# Mutating a minibinder against the 10 kDa chaperonin

The target was the 10 kDa chaperonin from Planctomycetota.

Target sequence: MGTSSSNKSQIEVVEPIGSRVLIRKDEDKKITKVGIHLPDKIEIPTITGRIVSISAQVDRDEDYPIRQYDRVLFNPKHGVPVDFEGDNRLFVIPVEDVVAVFRRES

Starting binder sequence: MKFEVYFLLTDKYDEKFALEVYIQVLKEAIEEAAAKITIYNDERLKKILKDEKLKKEYPEEFKELEKAYKEIQEINNQ

Predicted starting complex, target first:
């Protein structure tokens, strides 16, 4: 009996290794009509996104209750951008930089 | 319908970063929730809410956190 993935829409060949996850960040809304004002202080921004895949190591670790397709808030500072099939919103993120998970119970 | 938030902040993130994360997450949960918001691993958040030094250092952020936290309490107590 294999460990087949049940997700049929976004199964990709990119799989993170070690203590990492692959996240697709959410689309930015719009740039304001006034344009982009210069950031005056560098803060580590947190970005929302969705887990695309998790490494085998993270999947086994009960300390990280992170599942494929969870919505997350993450710190992108140490993320590695991934260019896969023209998708420019993909990042490999250390799991420790996922700072919150949002879920809806049904 | 329940909405769940699970905080995963580690100690490598300082209190200013944590303050920003809590503000952002609580506001997101308020926007998403219809009825009840369940928050897991909120011990650090509760300590921050009682931290008078942090309140004096970042008063605008702290005020925003208090407002969001109170709003969640009101949603959950309906």
């Amino acid at each position: 009996m294999g460990t087949s993935s049940s997700n049929k829409s976004q199964i990709e060949v990119v799989e993170p290794i070690g203590s990492r996850v692959l996240i697709r960040k959410d689309e930015d809304k719009k740039i304001t009509k006034v344009g982009i004002h210069l950031p005056d202080k560098i803060e580590i921004p947190t970005i929302t996104g969705r887990i695309v895949s998790i490494s085998a190591q993270v999947d086994r670790d009960e300390d990280y209750p992170i599942r494929q397709y969870d919505r997350v808030l993450f710190n992108p500072k140490h993320g590695v951008p991934v260019d896969f099939e023209g998708d420019n919103r993909l990042f490999v993120i250390p799991v420790e930089d996922v700072v919150a998970v949002f879920r809806r119970e049904s | 319908m329940k909405f769940e938030v699970y905080f995963l902040l580690t100690d490598k993130y300082d209190e200013k970063f944590a303050l920003e994360v809590y503000i952002q997450v609580l506001k997101e949960a308020i926007e998403e929730a219809a009825a009840k918001i369940t928050i897991y691993n909120d011990e650090r958040l509760k300590k921050i809410l009682k931290d008078e030094k942090l309140k004096k250092e970042y008063p605008e952020e702290f005020k925003e956190l208090e407002k969001a936290y109170k709003e969640i309490q009101e949603i959950n107590n309906q």

Every complex described here was modeled, and every binding outcome was predicted from those models rather than measured.

1. For Tyr6→Val + Lys12→Asn, the model predicted essentially unaltered binding. Val6 lost the tyrosine's packing against target Pro65 but kept the backbone hydrogen bond to target Val101. Asn12 gave up the lysine's salt bridges to target Glu96 and Asp97. These side-chain contacts appeared dispensable, and the starting design remained the running best.

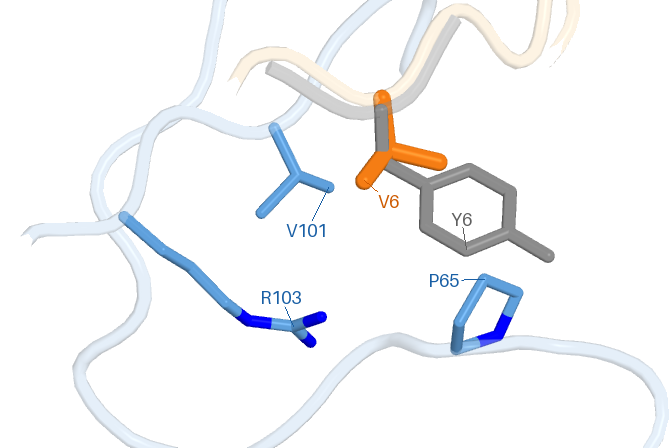
Tyr6→Val beside target Pro65, Val101 and Arg103, with the old side chain gray, the new one orange and target residues blue. Only one of the repeated predictions is pictured each time, with dashes for its possible hydrogen bonds; a bond that most other predictions lack is treated as absent in the text.

2. Relative to the running best, Phe3→Lys + Tyr6→Lys + Leu8→Phe + Val25→Thr was predicted to strongly disfavor complex formation. The mutant could not be placed reliably. Originally, binder Phe3 and Val25 had both touched target Phe102, while Leu8 lay against target Pro65, Ile66, Val98 and Val99. Adding charged and polar groups along this largely nonpolar surface was a plausible cost.

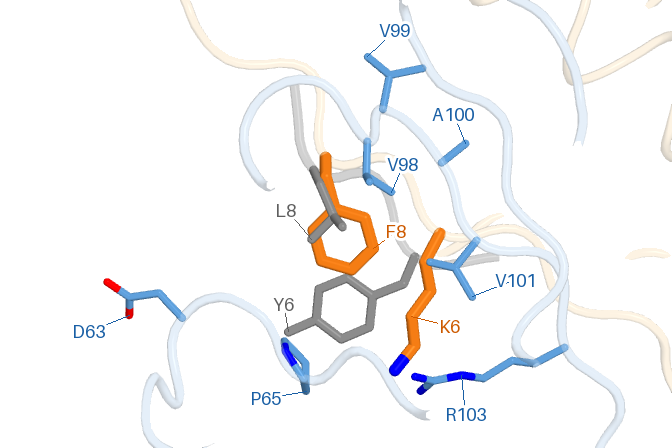
Leu8→Phe and Tyr6→Lys with target Pro65, Val98, Val99 and Val101.

3. The predicted interaction between the target and the Phe3→Tyr + Leu8→His + Tyr13→Lys + Val25→Met mutant suffered greatly. No dependable arrangement emerged. Histidine may have been too polar for Leu8's site, and lysine may have failed to replace Tyr13's hydrogen bonds to target Asn75 and Asp97.

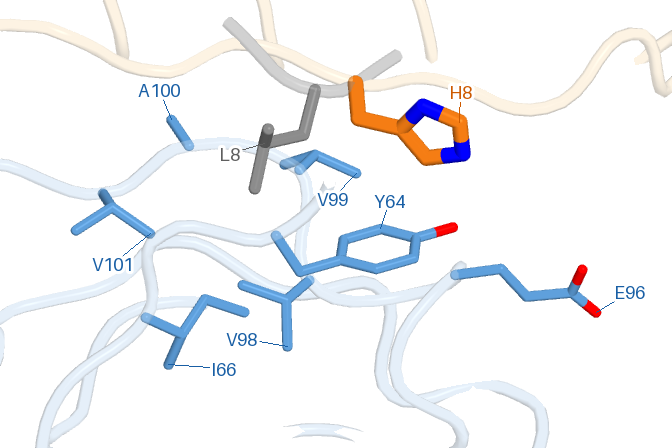
Leu8→His with target Ile66, Val98 and Val99.

4. The Glu4→Tyr + Val25→Trp mutant received a computed verdict of greatly impaired binding. Its position on the target was uncertain. Removing Glu4's negative charge near target Glu105 looked reasonable, but tryptophan may have been too bulky where Val25, in the binder's first helix, had met target Ala100 and Phe102.

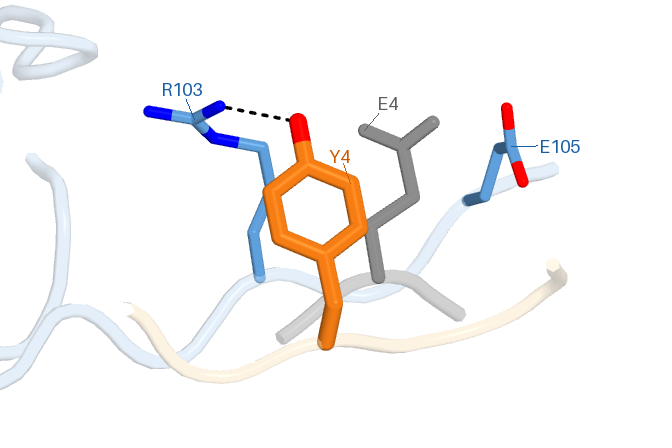
Glu4→Tyr with target Arg103 and Glu105.

5. For Lys2→Leu + Glu4→Arg + Tyr6→Pro + Leu8→Asn, the model predicted severely impaired binding and found no convincing placement. The original residues had formed backbone hydrogen bonds to target Glu105, Arg103, Val101 and Val99, respectively. Proline lacks an amide hydrogen and probably disrupted this strand pairing, while asparagine was a poor chemical match for Leu8's nonpolar surroundings.

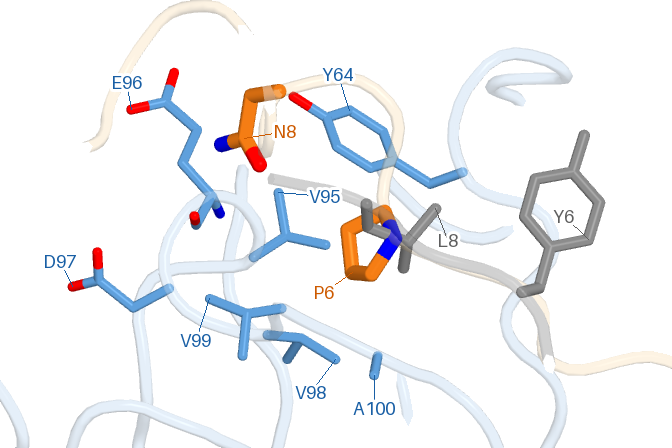
Leu8→Asn and Tyr6→Pro, overlaid on the earlier design's pose, near target Val98, Val99 and Ala100.

6. Relative to the running best, Lys2→Thr + Glu20→Arg seemed to favor complex formation in the model. Thr2 preserved the backbone hydrogen bond to target Glu105. Glu20 had made no lasting contact, whereas Arg20 reached from the first helix to target Leu38, Ile42 and Pro45, although binder Tyr13 stopped packing against target Asn75. Arginine's long side chain may have helped by covering this nonpolar loop. Both mutations were carried forward.

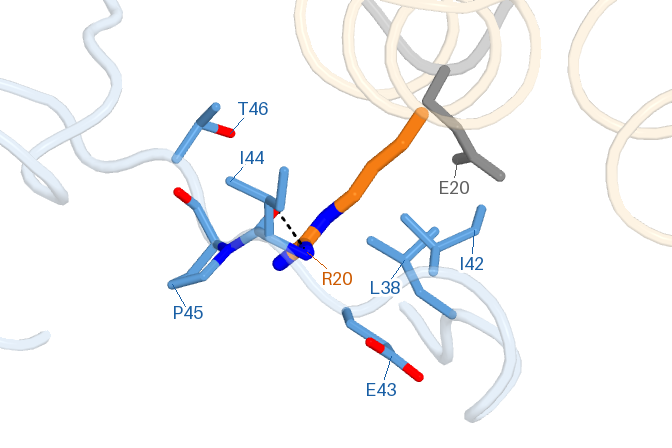
Glu20→Arg with target Leu38, Ile42 and Pro45.

7. The modeled interaction with the Lys12→Pro + Lys16→Tyr + Phe17→Leu + Val21→Asp mutant suffered badly, and its geometry was unresolved. Phe17 had rested on target Ile44 and Thr46, and Val21 on target Val99. Burying an aspartate against valine was a likely penalty, though the lost aromatic ring or the loop proline could also have contributed.

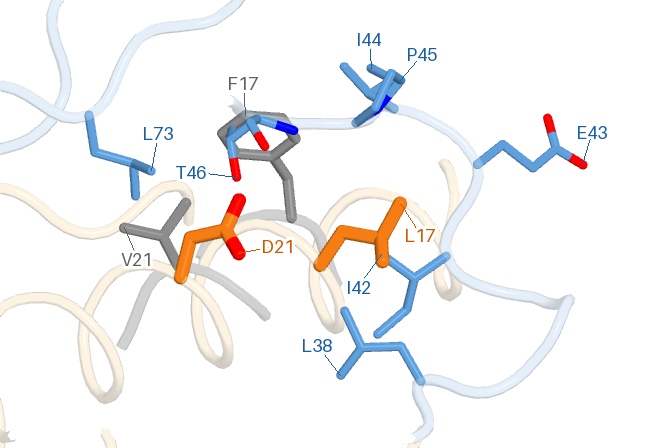
Phe17→Leu and Val21→Asp, overlaid on the earlier design's pose, near target Ile44, Thr46 and Leu73.

8. For Phe17→Lys + Tyr58→His, the predicted verdict was a much poorer binder. Lys17 retained contact with target Ile44 but not Thr46, and binder Glu32 lost its salt bridge to target Arg104. Position 58 had no persistent target contact before or after. This suggested that the ring at 17 mattered, although an effect of His58 on the binder's fold could not be excluded.

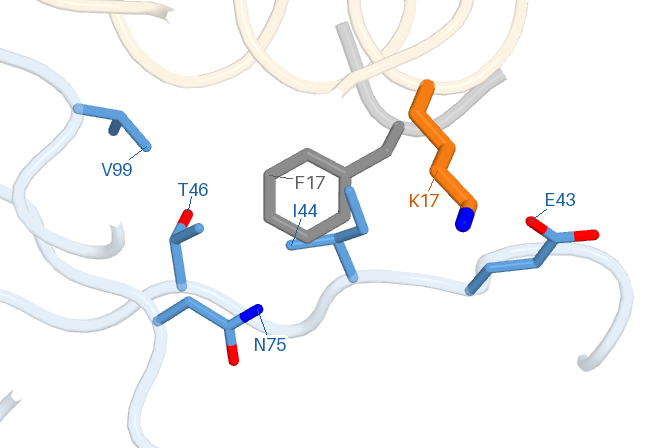
Phe17→Lys with target Ile44, Thr46 and Asn75.

9. The model's output for Leu8→Ala + Tyr58→Leu was impaired binding. Ala8 kept its backbone hydrogen bond and packing with target Val99 but no longer reached target Pro65, Ile66 or Val98. Leu58 stayed out of the interface, so the simplest inference was that alanine left a hydrophobic site underfilled.

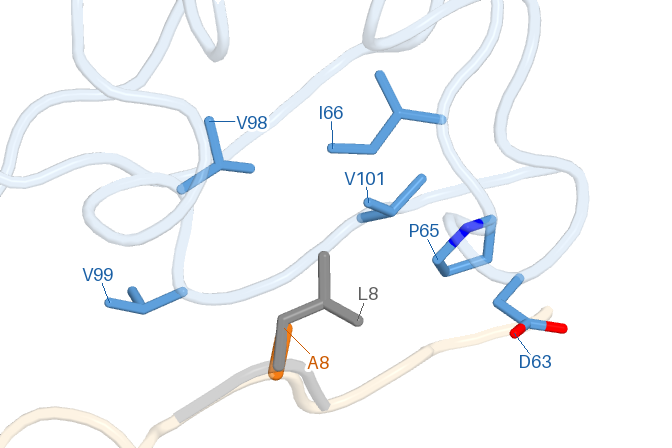
Leu8→Ala with target Pro65, Ile66, Val98 and Val99.

10. Relative to the running best, Met1→Asp + Glu4→Lys + Gln24→His was predicted to favor complex formation. Asp1 gained a salt bridge to target Arg104, and Lys4 turned a like-charge pairing with target Glu105 into a salt bridge. His24 kept glutamine's contacts with target Thr46 and Leu73, adding packing against target Ile44 and Thr46 and a hydrogen bond to the latter's backbone. Charge matching and a closer helix fit could each have helped. All three mutations were kept.

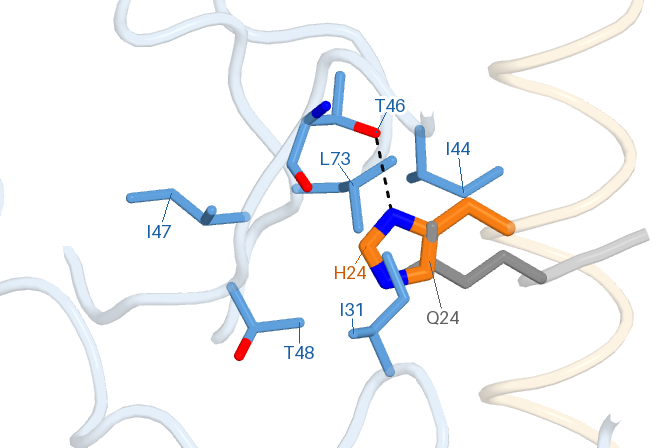
Gln24→His with target Ile44, Thr46 and Leu73.

11. The computed interaction with the Leu8→Met + His24→Met + Val25→Met + Ala33→Asp mutant suffered heavily. Met8 preserved leucine's contacts, and position 33 still only grazed target Arg104. Met24, however, lost the hydrogen bonds to target Thr46, while Met25 shifted from target Phe102 to Leu73, Val99 and Ala100. Lost polar bonding and crowding beneath the helix were both plausible causes.

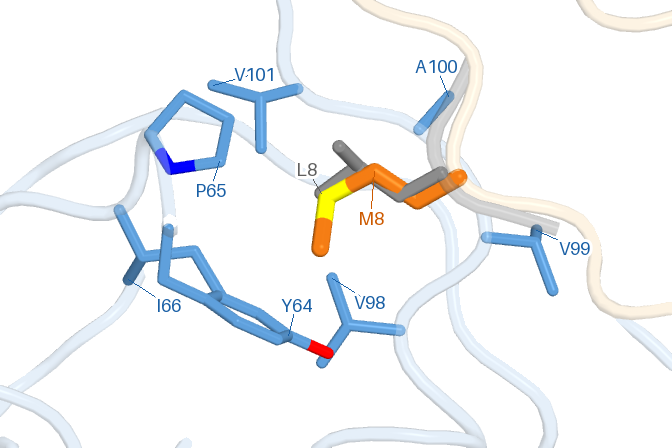
Leu8→Met with target Tyr64, Pro65, Ile66 and Val99.

12. Tyr13→Arg + Val21→Leu drew a computed verdict of far weaker binding. Arg13 lost the tyrosine's hydrogen bonds to target Asn75 and Asp97. Nearby, binder Leu9 stopped packing against target Val99, and binder Lys12 lost its salt bridges. Leu21 kept target Val99 and added Thr46. Either the missing tyrosine or the extra bulk at 21 may have dislodged the binder's loop.

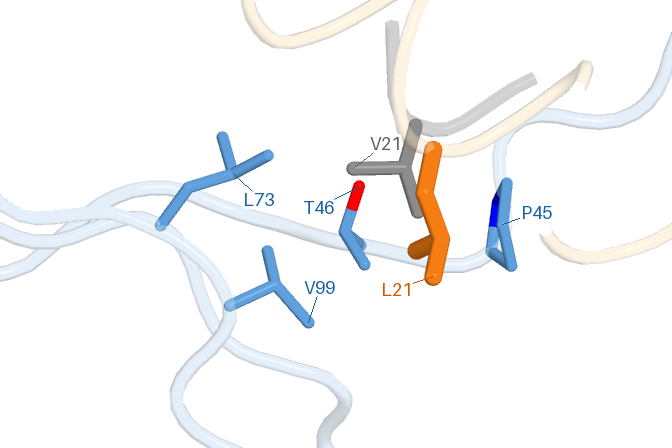
Val21→Leu with target Thr46, Leu73 and Val99.

13. For Glu31→Met + Ala34→Trp, the model predicted impaired binding. Met31 settled against target Ile36, which glutamate had only brushed, while position 34 remained in marginal contact with target Arg104. Elsewhere, binder Asp1 lost its salt bridge to that arginine, and binder Arg20 lost a hydrogen bond to the backbone of target Glu43. Such indirect losses may have outweighed the local gain.

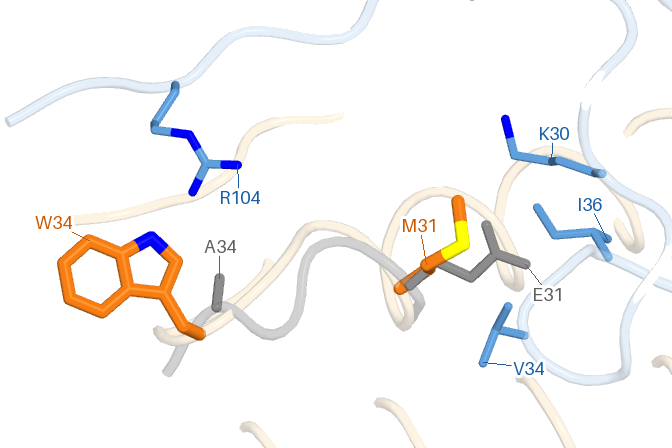
Glu31→Met and Ala34→Trp with target Ile36 and Arg104.

14. Relative to the running best, Lys27→Met + Glu32→Ala + Lys67→Glu + Ala68→Leu seemed to favor the modeled complex. Met27 kept lysine's contact with target Ile36 and added Leu38. Leu68 came just within reach of target Ile36, and Glu67 made no stable contact. Ala32 surrendered salt bridges to target Arg71 and Arg104 but kept its backbone hydrogen bond to the latter. Better nonpolar coverage of the target loop may have more than compensated. All four mutations joined the running best.

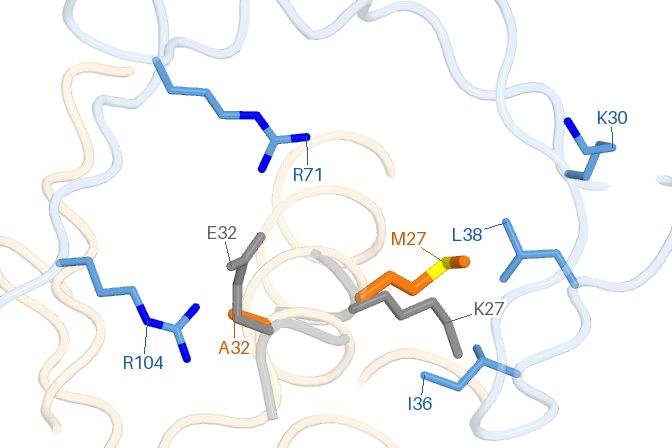
Glu32→Ala and Lys27→Met with target Ile36, Leu38, Arg71 and Arg104.

15. The predicted interaction with the Ile48→Met + Glu60→Asp + Glu71→Ile mutant was essentially unaffected. Asp60 preserved the salt bridge to target Lys41 and added packing against it and target Ile42. Binder Met48 stayed outside the interface, and Ile71 merely skimmed target Ile36. These seemingly conservative or peripheral mutations were not retained.

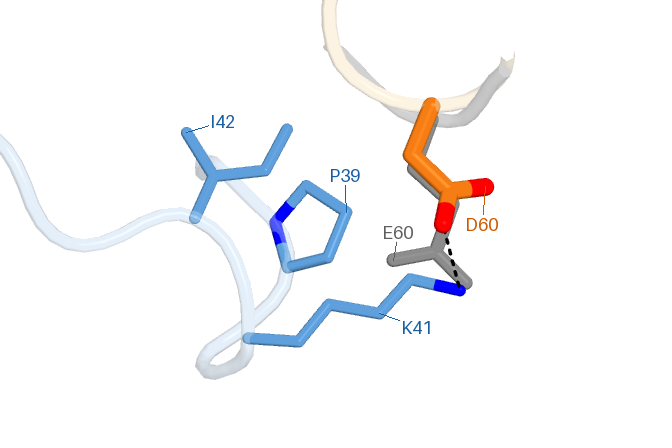
Glu60→Asp with target Pro39, Lys41 and Ile42.

16. For Val5→Ala + Val21→Ile + Ala34→Arg + Glu64→Tyr, the predicted verdict was a severely impaired binder. Tyr64 extended glutamate's contact with target Leu38 to Ile36 and His37, Ile21 added target Thr46, and Ala5 still touched target Phe102. But Arg34 found no steady partner, and binder Asp1 lost its hold on target Arg104 and Ser106. The binder's strand may have loosened, though the contacts did not fully explain so large a decline.

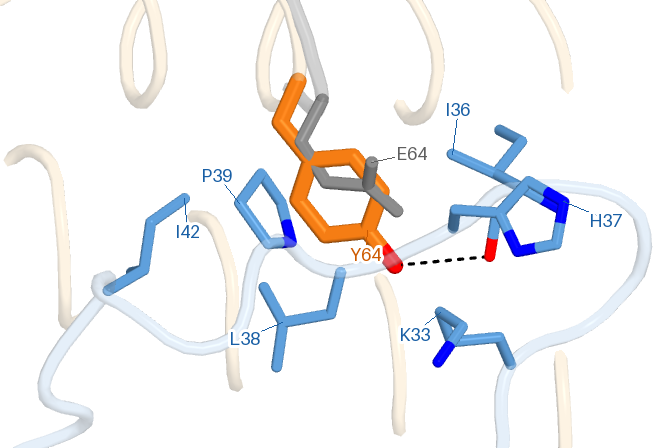
Glu64→Tyr with target Ile36, His37 and Leu38.

The best design overall was mutant 14, which combined Met1→Asp + Lys2→Thr + Glu4→Lys + Glu20→Arg + Gln24→His + Lys27→Met + Glu32→Ala + Lys67→Glu + Ala68→Leu. It was predicted to bind far better than the start, with a confidently modeled interface.

Final binder sequence: DTFKVYFLLTDKYDEKFALRVYIHVLMEAIEAAAAKITIYNDERLKKILKDEKLKKEYPEEFKELEELYKEIQEINNQ

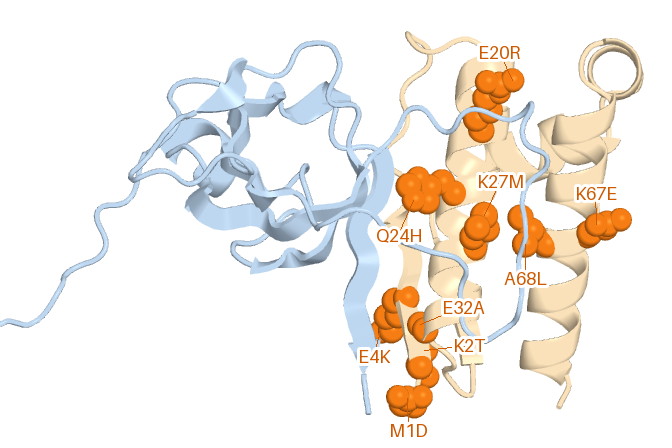
The final complex, with the target pale blue, the binder pale orange and side chains that differ from the start as orange spheres.

The predictions favored a binder whose first strand and following loop paired with the target's backbone from Val99 to Glu105, with acidic Asp1 facing target Arg104 and basic Lys4 facing target Glu105. In that loop, they favored leucine at 8 for the target's hydrophobic patch around Pro65 and Val98, and tyrosine at 13 for hydrogen bonding to target Asn75 and Asp97.

Along the binder's first helix, the preferred pattern was aromatic Phe17, compact valines at 21 and 25, and a hydrogen-bonding histidine at 24 facing target Thr46. Long side chains, Arg20 and Met27, covered the target loop from Ile36 to Pro45.

The predictions disfavored mutants with proline in the pairing strand, a replacement for Leu8, a basic residue at 13 or 17, or larger or more polar side chains at 21 and 25. Because every mutant carried several mutations, these preferences remained inferences from combinations.